# Shaping a minibinder against a fungal Duf167 domain

The target is a Duf167 domain protein from Sclerotiniaceae: MASIIPTMKCTAGGFLKIVKQTIHLSCHVKPNSSASRVGVKAFSDTSSSIEVCVAQPARDNEANKGVVEVLSHILKCPKTDLEVIRGKTSKNKIIAYKGIEDLLANDSLAELTLEGVRQRLQMASRTAEP

The starting design is an 83-residue minibinder: QFILSRRLKRRLLRFFQQQVDDLIEQYSRVKRKLRKLLARMARNGGRGSRQQQQQEQSFRNEMQQIKRQLKLIAKIMKIIKAS

Computed backbone of the complex, before any changes:
């Protein structure tokens, strides 16, 4: 209940933040997932990262491609708007979402944009089973 | 100042958040079309036809309209949250 009314400096949970007119997503990537489990697992407003299941094997290049593909589909953006900027050899990755800089330049629009991203992730997380 | 029941407040905020999600998607689609158009104009020596220049301006106008709509919704949601 404490986060029902977002403030001007928007906070969409620990896994989402705005950095230099991009959005950074903190993800924990689970490789080798079955097709039925590929996607984003359930998360809360206080989650520090979101779990993203990908079909690709644990090899870093494959897992990186997998997380970008999953997020590209969920966010309805081209893969080129998404980049793994940290944790390329780790299951804990930071993905930068670029291409929406104009929407992030204004504090009110930035808050709405961040909440829109959160809602897309929440809607896609319908398969929140272990 | 408006005074709203908690139930109505939550329903209104959900409605406007859905509108925000749709507008962000529309913005992204138009921006992609603009990027493709600009790339085509650049391949032709940087000189776009009159039709391409009009299409460019049309896409930019649409993006500005979407941003204007988002700003209005932000104001409305702020009022609802304060009520």
């Amino acid at each position: 209940m404490a986060s029902i009314i977002p403030t001007m400096k928007c906070t969409a949970g620990g896994f989402l933040k705005i950095v230099k007119q991009t959005i950074h997503l903190s993800c924990h990537v689970k490789p080798n997932s079955s097709a039925s489990r590929v996607g984003v697992k359930a998360f809360s407003d206080t989650s520090s990262s979101i779990e993203v299941c990908v079909a690709q094997p644990a090899r870093d290049n494959e897992a990186n491609k997998g997380v970008v593909e999953v997020l590209s589909h969920i966010l309805k953006c081209p893969k080129t708007d998404l980049e793994v900027i940290r944790g390329k050899t780790s299951k804990n990755k930071i993905i930068a979402y670029k291409g929406i800089e104009d929407l992030l330049a204004n504090d009110s629009l930035a808050e709405l944009t961040l909440e829109g991203v959160r809602q897309r992730l929440q809607m896609a997380s319908r398969t929140a089973e272990p | 100042q408006f005074i709203l029941s908690r139930r109505l407040k939550r329903r209104l905020l959900r409605f406007f958040q859905q509108q925000v999600d749709d507008l962000i998607e529309q913005y992204s689609r138009v921006k992609r079309k603009l990027r493709k158009l600009l790339a085509r104009m650049a391949r032709n020596g940087g000189r776009g036809s009159r039709q391409q220049q009009q299409q460019e301006q049309s896409f930019r106008n649409e993006m500005q309209q979407i941003k204007r709509q988002l700003k209005l919704i932000a104001k409305i949601m702020k009022i609802i949250k304060a009520s």

The site on the target combines helices and loops. Its helical parts offer the greasy Leu75, Leu103, Leu109 and Leu112, the small Thr113 and Gly116, and the charged Asp81, Asp102 and Arg120. Loops contribute Lys76, Cys77, Pro78 and Gly99, and a strand supplies Tyr97.

Every structure here, and every call on whether binding rises, falls or holds, is computed rather than measured. Each step mutates the current lead, the best design so far. We begin with the starting design, which has no reliable predicted position on the target.

## Step 1: Y27F

Think of Y27F as a neutral mutation for predicted binding. It removes the hydroxyl from Tyr27, in the binder's first helix, and keeps the ring. Neither version docks convincingly, so there are no contacts to compare. The starting design stays.

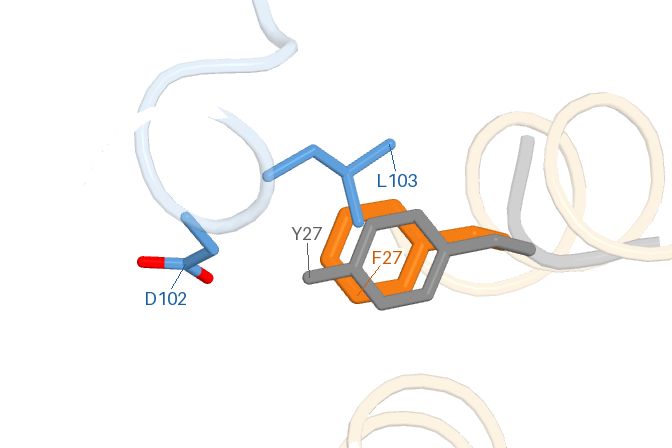
Y27F near the target's Asp102 and Leu103, with the old side chain in gray, the new one in orange and target residues in blue. Here and below, any dashes link polar atoms that lie close in one sampled model; some don't hold up in repeat predictions, and the text doesn't count them.

## Step 2: R32H

The R32H variant is predicted to gain affinity for the target. The binder now settles into a definite pose, with its His32, on the first helix, resting against the target's Pro78. A compact ring plausibly suits proline's nonpolar surface better than a long, charged arginine does. R32H becomes the current lead.

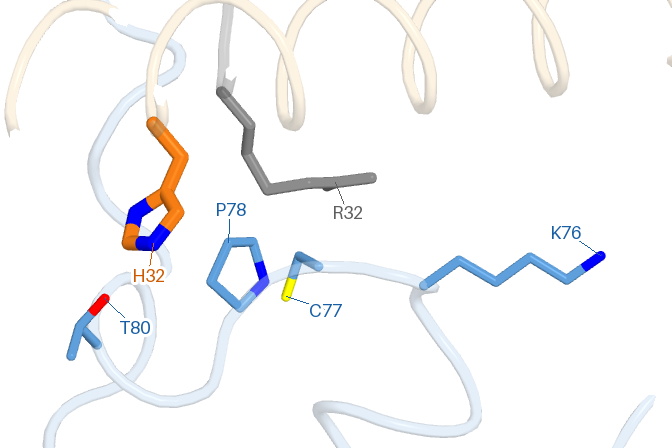
R32H beside the target's Lys76, Cys77, Pro78 and Thr80.

## Step 3: I24T

The modelled effect of I24T is reduced engagement with the target. Ile24, on the binder's first helix, lies against the target's Leu103 and Thr113, and with threonine there the pose becomes uncertain. Threonine is smaller and more polar, which probably costs a useful hydrophobic contact. Ile24 stays.

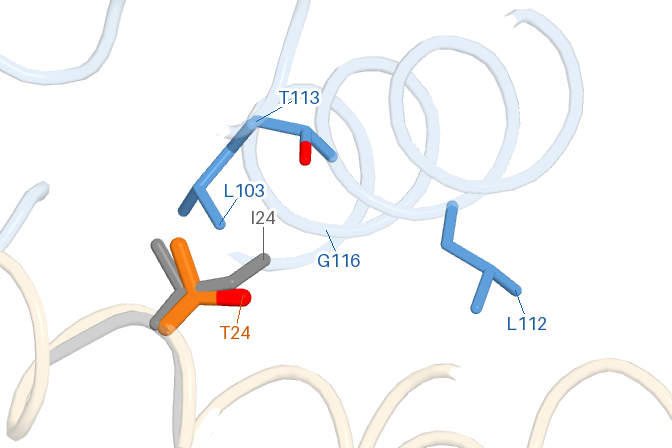
I24T, overlaid on the earlier design's pose, with the target's Leu103, Leu112, Thr113 and Gly116.

## Step 4: K81R

If K81R is tested, it should come out level with the current lead. Lys81, near the end of the binder's second helix, only grazes the target's Glu111, and arginine finds no lasting partner. The swap keeps the charge at a spot that seems to contribute little, and it is not adopted.

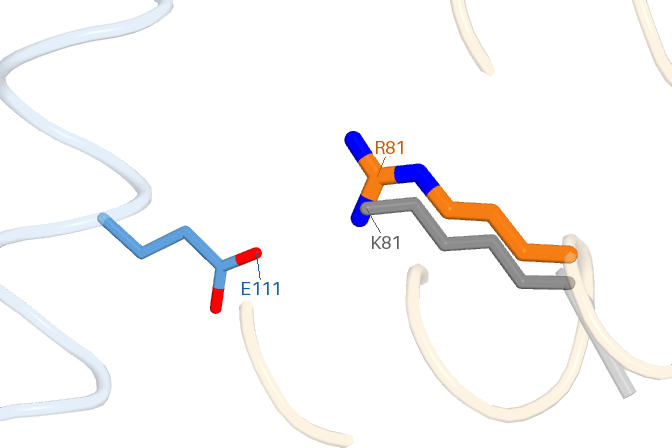
K81R near the target's Glu111.

## Step 5: D21E and Y27V

In the D21E and Y27V variant, predicted recognition of the target is poorer than in the current lead. The binder's Asp21 had brushed the target's Gly116, Gln119 and Arg120, while its Tyr27 hydrogen-bonded to Asp102 and leaned on Leu103. The variant has no dependable pose. Valine may be too short to replace the ring, but the two mutations cannot be judged separately. Both are dropped.

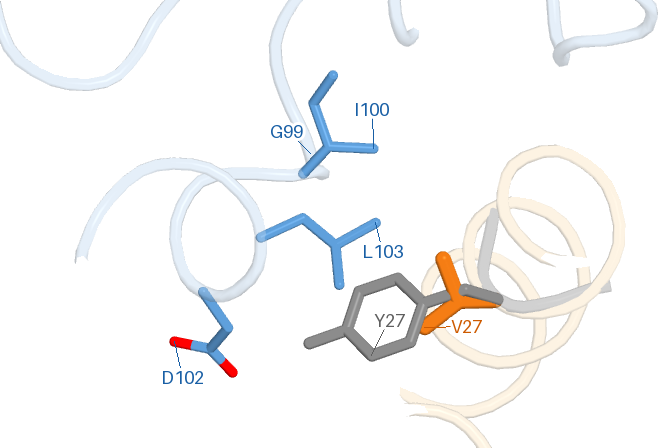
Y27V, overlaid on the earlier design's pose, with the target's Gly99, Ile100, Asp102 and Leu103.

## Step 6: R68A and L72G

Think of R68A with L72G as making no real difference to computed binding. Both positions are on the binder's second helix, and neither holds a steady contact with the target before or after. That probably explains why so much side chain can go, even with glycine's tendency to loosen helices. The current lead is unchanged.

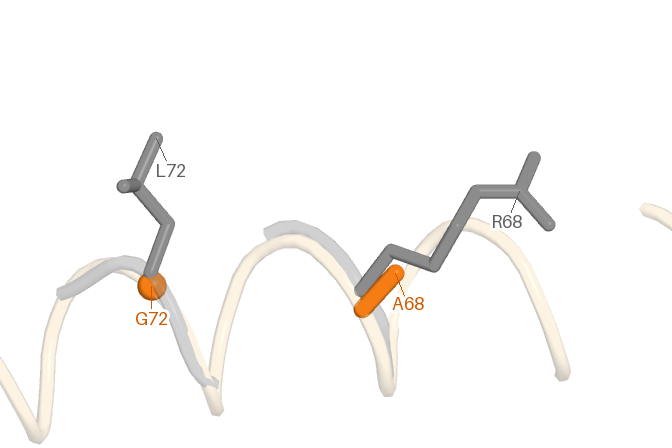
R68A and L72G, with no target residue close enough to draw.

## Step 7: Q17K and E25K

The Q17K and E25K variant is expected to lose a great deal of affinity. On the binder's first helix, Gln17 had rested against the target's Gln119, while Glu25 lay along Lys76 and formed a salt bridge with Arg120. With the lysines in place, the pose is no longer clear.

Putting a positive charge beside the target's Lys76 and Arg120 is a likely source of repulsion, though Q17K may also contribute. Neither mutation is kept.

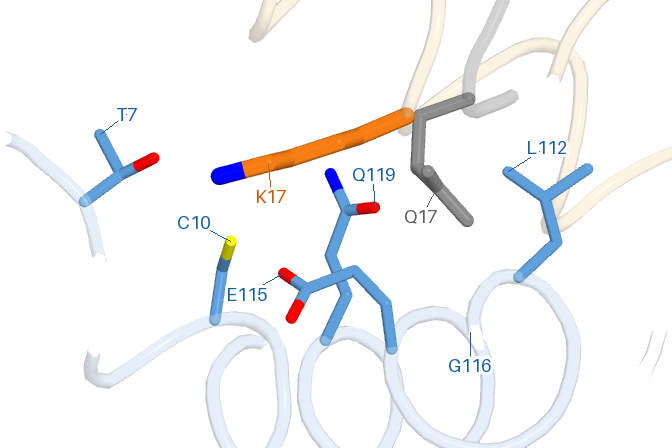
Q17K with the target's Thr7, Cys10, Leu112, Glu115, Gly116 and Gln119.

## Step 8: Y27F and L70F

Together, Y27F and L70F leave modelled engagement comparable to the current lead. The binder's Phe27 gives up the hydrogen bond to the target's Asp102 but packs against Ile100, Asp102 and Leu103. On the second helix, Leu70 had only skimmed the target's Leu103, Leu109 and Leu112, whereas Phe70 presses on them and on Thr113. The binder's Lys31 also gains a hydrogen bond to the target's Gly99 backbone.

Extra packing may offset the lost bond, but it brings no net advantage, and the pair is set aside.

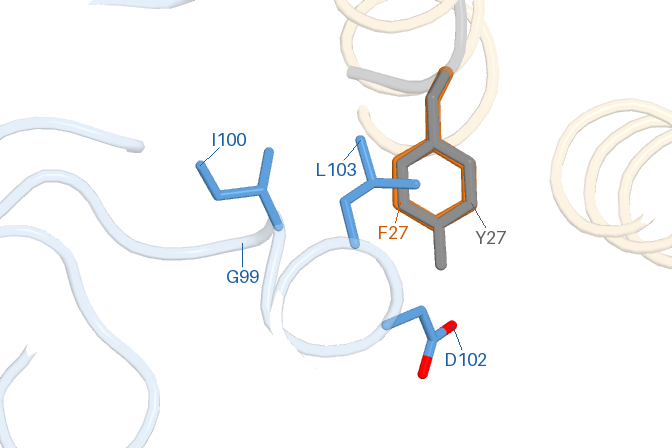
Y27F among the target's Gly99, Ile100, Asp102 and Leu103.

## Step 9: D21Y

If D21Y is tested, it should finish ahead of the current lead. Where the binder's Asp21 hardly reached the target, Tyr21 lies against Gly116 and Arg120. Glycine leaves an open patch on a helix, and a bulky side chain can cover it while lying along the neighboring arginine, which may explain the gain.

Elsewhere, the binder's Lys67 shifts from the target's Asp102 to Leu103, and its Ile24 loses touch with Leu103. D21Y joins R32H in the current lead.

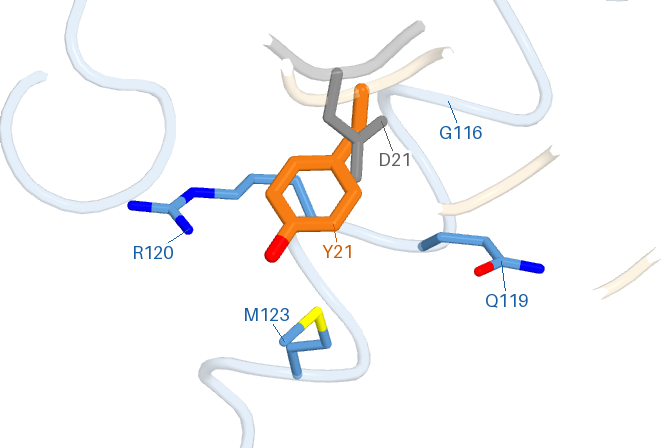
D21Y with the target's Gly116, Gln119, Arg120 and Met123.

## Step 10: V20F and R29W

With V20F and R29W, predicted recognition of the target is greatly improved. The binder's Val20 touched the target's Leu112, and Phe20 extends that contact to Leu109 and Thr113. Further along the first helix, Arg29 had no steady partner, but Trp29 hydrogen-bonds to the target's Lys76 backbone and packs against Cys77 and Pro78.

New hydrogen bonds also link the binder's Gln17 to the target's Leu112 backbone, Ser28 to Tyr97, and His32 to Thr80. The rings may seat the whole helix more snugly, though their shares of the gain are unknown. Both are carried forward.

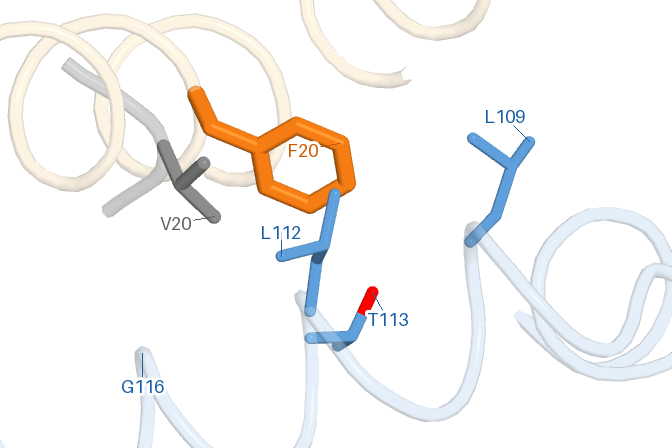
V20F beside the target's Leu109, Leu112, Thr113 and Gly116.

## Step 11: Y27W

Think of Y27W as an even trade for predicted binding. The binder's Trp27 still covers the target's Asp102 and Leu103, but hydrogen-bonds to the Gly99 backbone instead of Asp102. Meanwhile the binder's Lys31 loses its bonds to Gly99 and Asp102, and its Lys67 leaves Leu103. The larger ring seems to rearrange contacts without adding value, so Tyr27 stays.

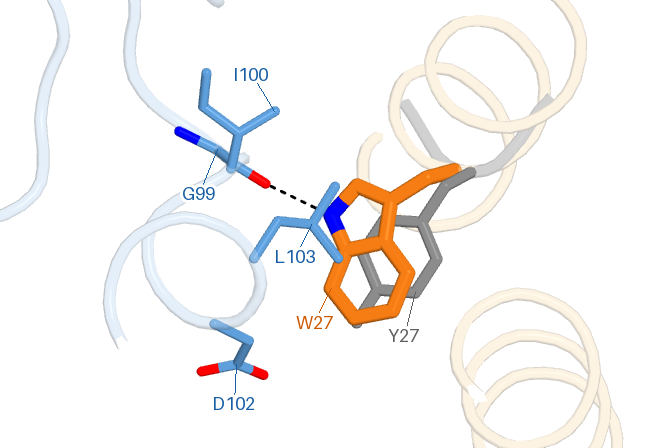
Y27W with the target's Gly99, Ile100, Asp102 and Leu103.

## Step 12: E25D and H32N

The variant carrying E25D and H32N is predicted to lose affinity sharply. The binder's Asp25 still touches the target's Lys76 and adds a salt bridge to Arg120. Its Asn32 stays on Pro78 but lacks histidine's hydrogen bond to Thr80, and its Tyr21 lets go of Leu75.

New links from the binder's Arg35 to the target's Thr80, and from Lys67 to Asp102, do not rescue it. The contacts don't fully explain so large a drop or show which mutation causes it. Both are discarded.

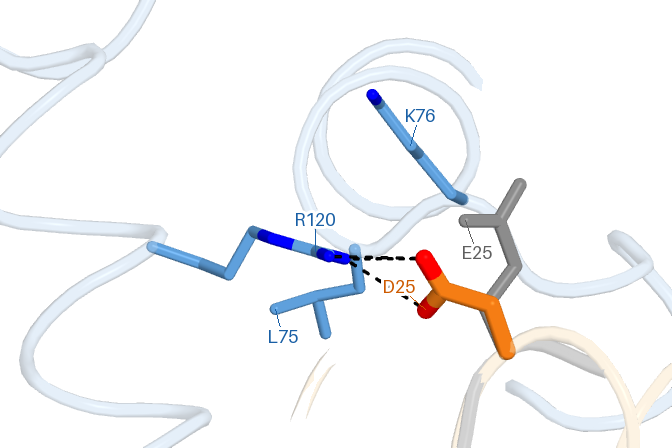
E25D near the target's Leu75, Lys76 and Arg120.

## Step 13: Y21R

Modelled engagement with Y21R is about the same as in the current lead. The binder's Tyr21 hydrogen-bonds to the target's Leu75 backbone and packs against Leu75, Gly116, Val117 and Arg120. Arginine keeps Gly116 and Arg120, reaches Met123, and hydrogen-bonds to Gln119, with a backbone hydrogen bond to Arg120 as well.

It also brings like charges together, perhaps offset by new salt bridges from the binder's Asp22 and Glu25 to the target's Arg120. The binder's Tyr27 stops packing against Asp102. Position 21 apparently accepts bulk without a ring, but Tyr21 is retained.

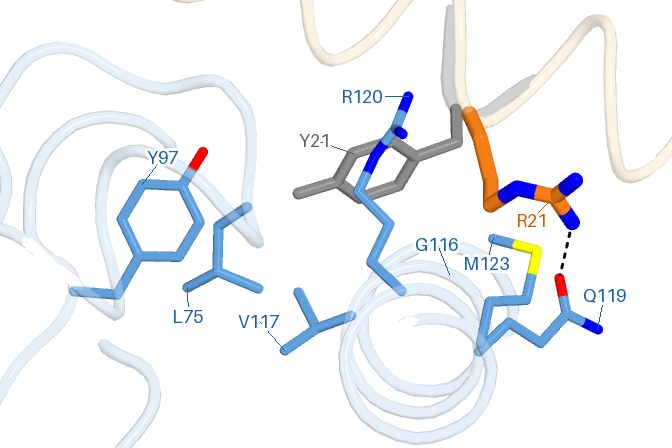
Y21R with the target's Leu75, Tyr97, Gly116, Val117, Gln119, Arg120 and Met123.

## Step 14: F20W

If F20W is tested, it should fall far behind the current lead. The binder's Phe20 nestles against the target's Leu109, Leu112 and Thr113, whereas the tryptophan variant has no trustworthy pose. This patch likely has room for a phenyl ring but not for the wider indole. Phe20 stays.

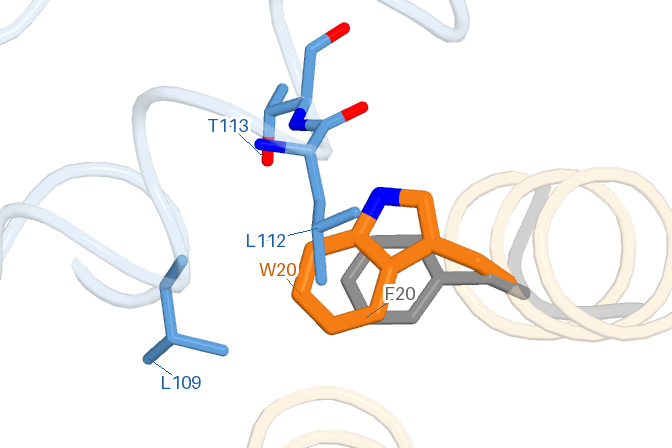
F20W beside the target's Leu109, Leu112 and Thr113.

## Step 15: R35K

In the R35K variant, predicted recognition matches that of the current lead. Arg35, on the binder's first helix, forms a salt bridge with the target's Asp81, while lysine only brushes Asp81 and Gly99. That bridge may be worth little, as is common for charge pairs at the rim of an interface. The mutation is not kept.

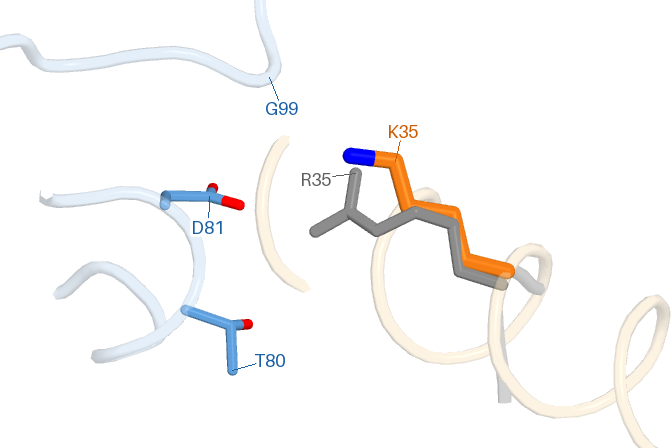
R35K near the target's Thr80, Asp81 and Gly99.

## Step 16: Y27I and K31H

Think of Y27I with K31H as a downgrade to predicted binding. The binder's Tyr27 had engaged the target's Asp102 and Leu103, while its Lys31 hydrogen-bonded to the Gly99 backbone and paired with Asp102. Neither replacement keeps a steady contact, and the binder adopts a different pose. Losing the ring and the charge together probably releases this edge of the site. Both mutations are dropped.

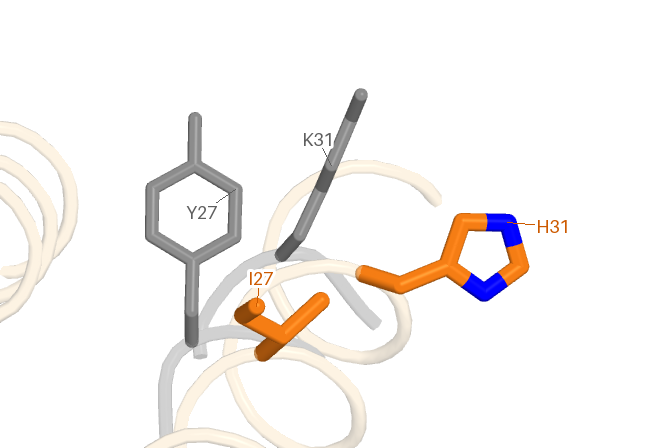
Y27I and K31H, with the old binder overlaid on the new pose and no target residue close enough to draw.

## Step 17: Y21W

The Y21W variant is expected to keep the affinity of the current lead. The binder's Trp21 preserves tyrosine's contacts, including the hydrogen bond to the target's Leu75 backbone, and also reaches Tyr97 and Thr113. The binder's Ile24 loses Thr113, however, so the larger ring may partly be taking over a neighbor's job. Tyr21 remains.

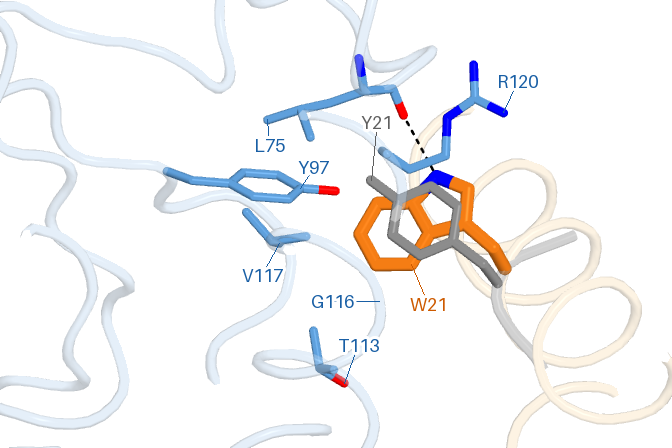
Y21W among the target's Leu75, Tyr97, Thr113, Gly116, Val117 and Arg120.

## Step 18: Y27E

With Y27E, modelled engagement is drastically reduced. The binder's Tyr27 had bonded to the target's Asp102 and covered Leu103, but glutamate makes no lasting contact and the pose changes. It removes the ring and would put a negative charge beside an aspartate, and both effects probably hurt. Tyr27 stays.

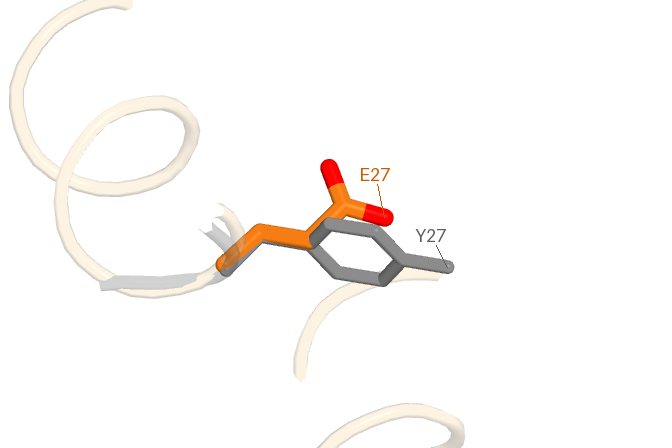
Y27E, with the old binder overlaid on the new pose and no target residue close enough to draw.

## The final design

The best design overall comes from step 10 and carries V20F, D21Y, R29W and R32H: QFILSRRLKRRLLRFFQQQFYDLIEQYSWVKHKLRKLLARMARNGGRGSRQQQQQEQSFRNEMQQIKRQLKLIAKIMKIIKAS

It is predicted to bind far better than the starting design, and its modelled interface is well defined.

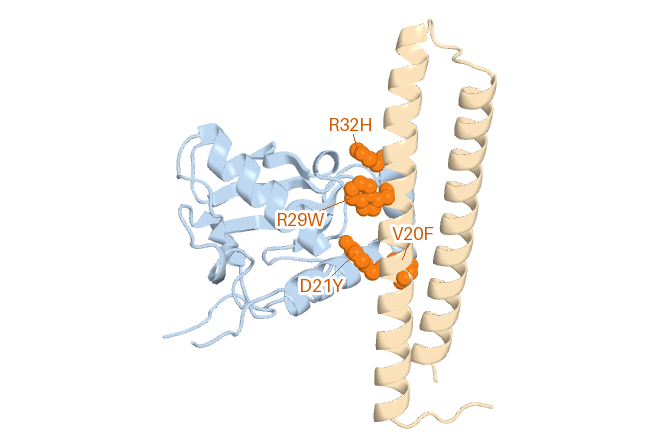
The final complex, with the target in pale blue, the binder in pale orange and the side chains that differ from the start as orange spheres.

## What this target wants

The predictions favor a binder whose first helix lays large side chains across the site. Position 20 suits phenylalanine against the target's Leu109, Leu112 and Thr113. Position 21 wants bulk over the target's Gly116 and Arg120, with tyrosine, tryptophan and arginine doing similarly well. Position 24 prefers hydrophobic isoleucine to threonine, and position 27 favors an aromatic ring beside the target's Asp102 and Leu103. The binder's Trp29 and His32 cover the target's loop around Pro78.

The binder's Gln17, Glu25, Ser28 and Lys31 add support, though none was changed alone. Its second helix meets the target's leucines through Lys67, Leu70, Lys71 and Met77, while positions 68, 72 and 81 tolerate the changes tried, as does 35 on the first helix.

The predictions argue against tryptophan at binder position 20, threonine at 24 and glutamate at 27. With less certainty, since these came in pairs, they also discourage lysines at 17 and 25, shorter side chains at 25 and 32, and valine or isoleucine at 27.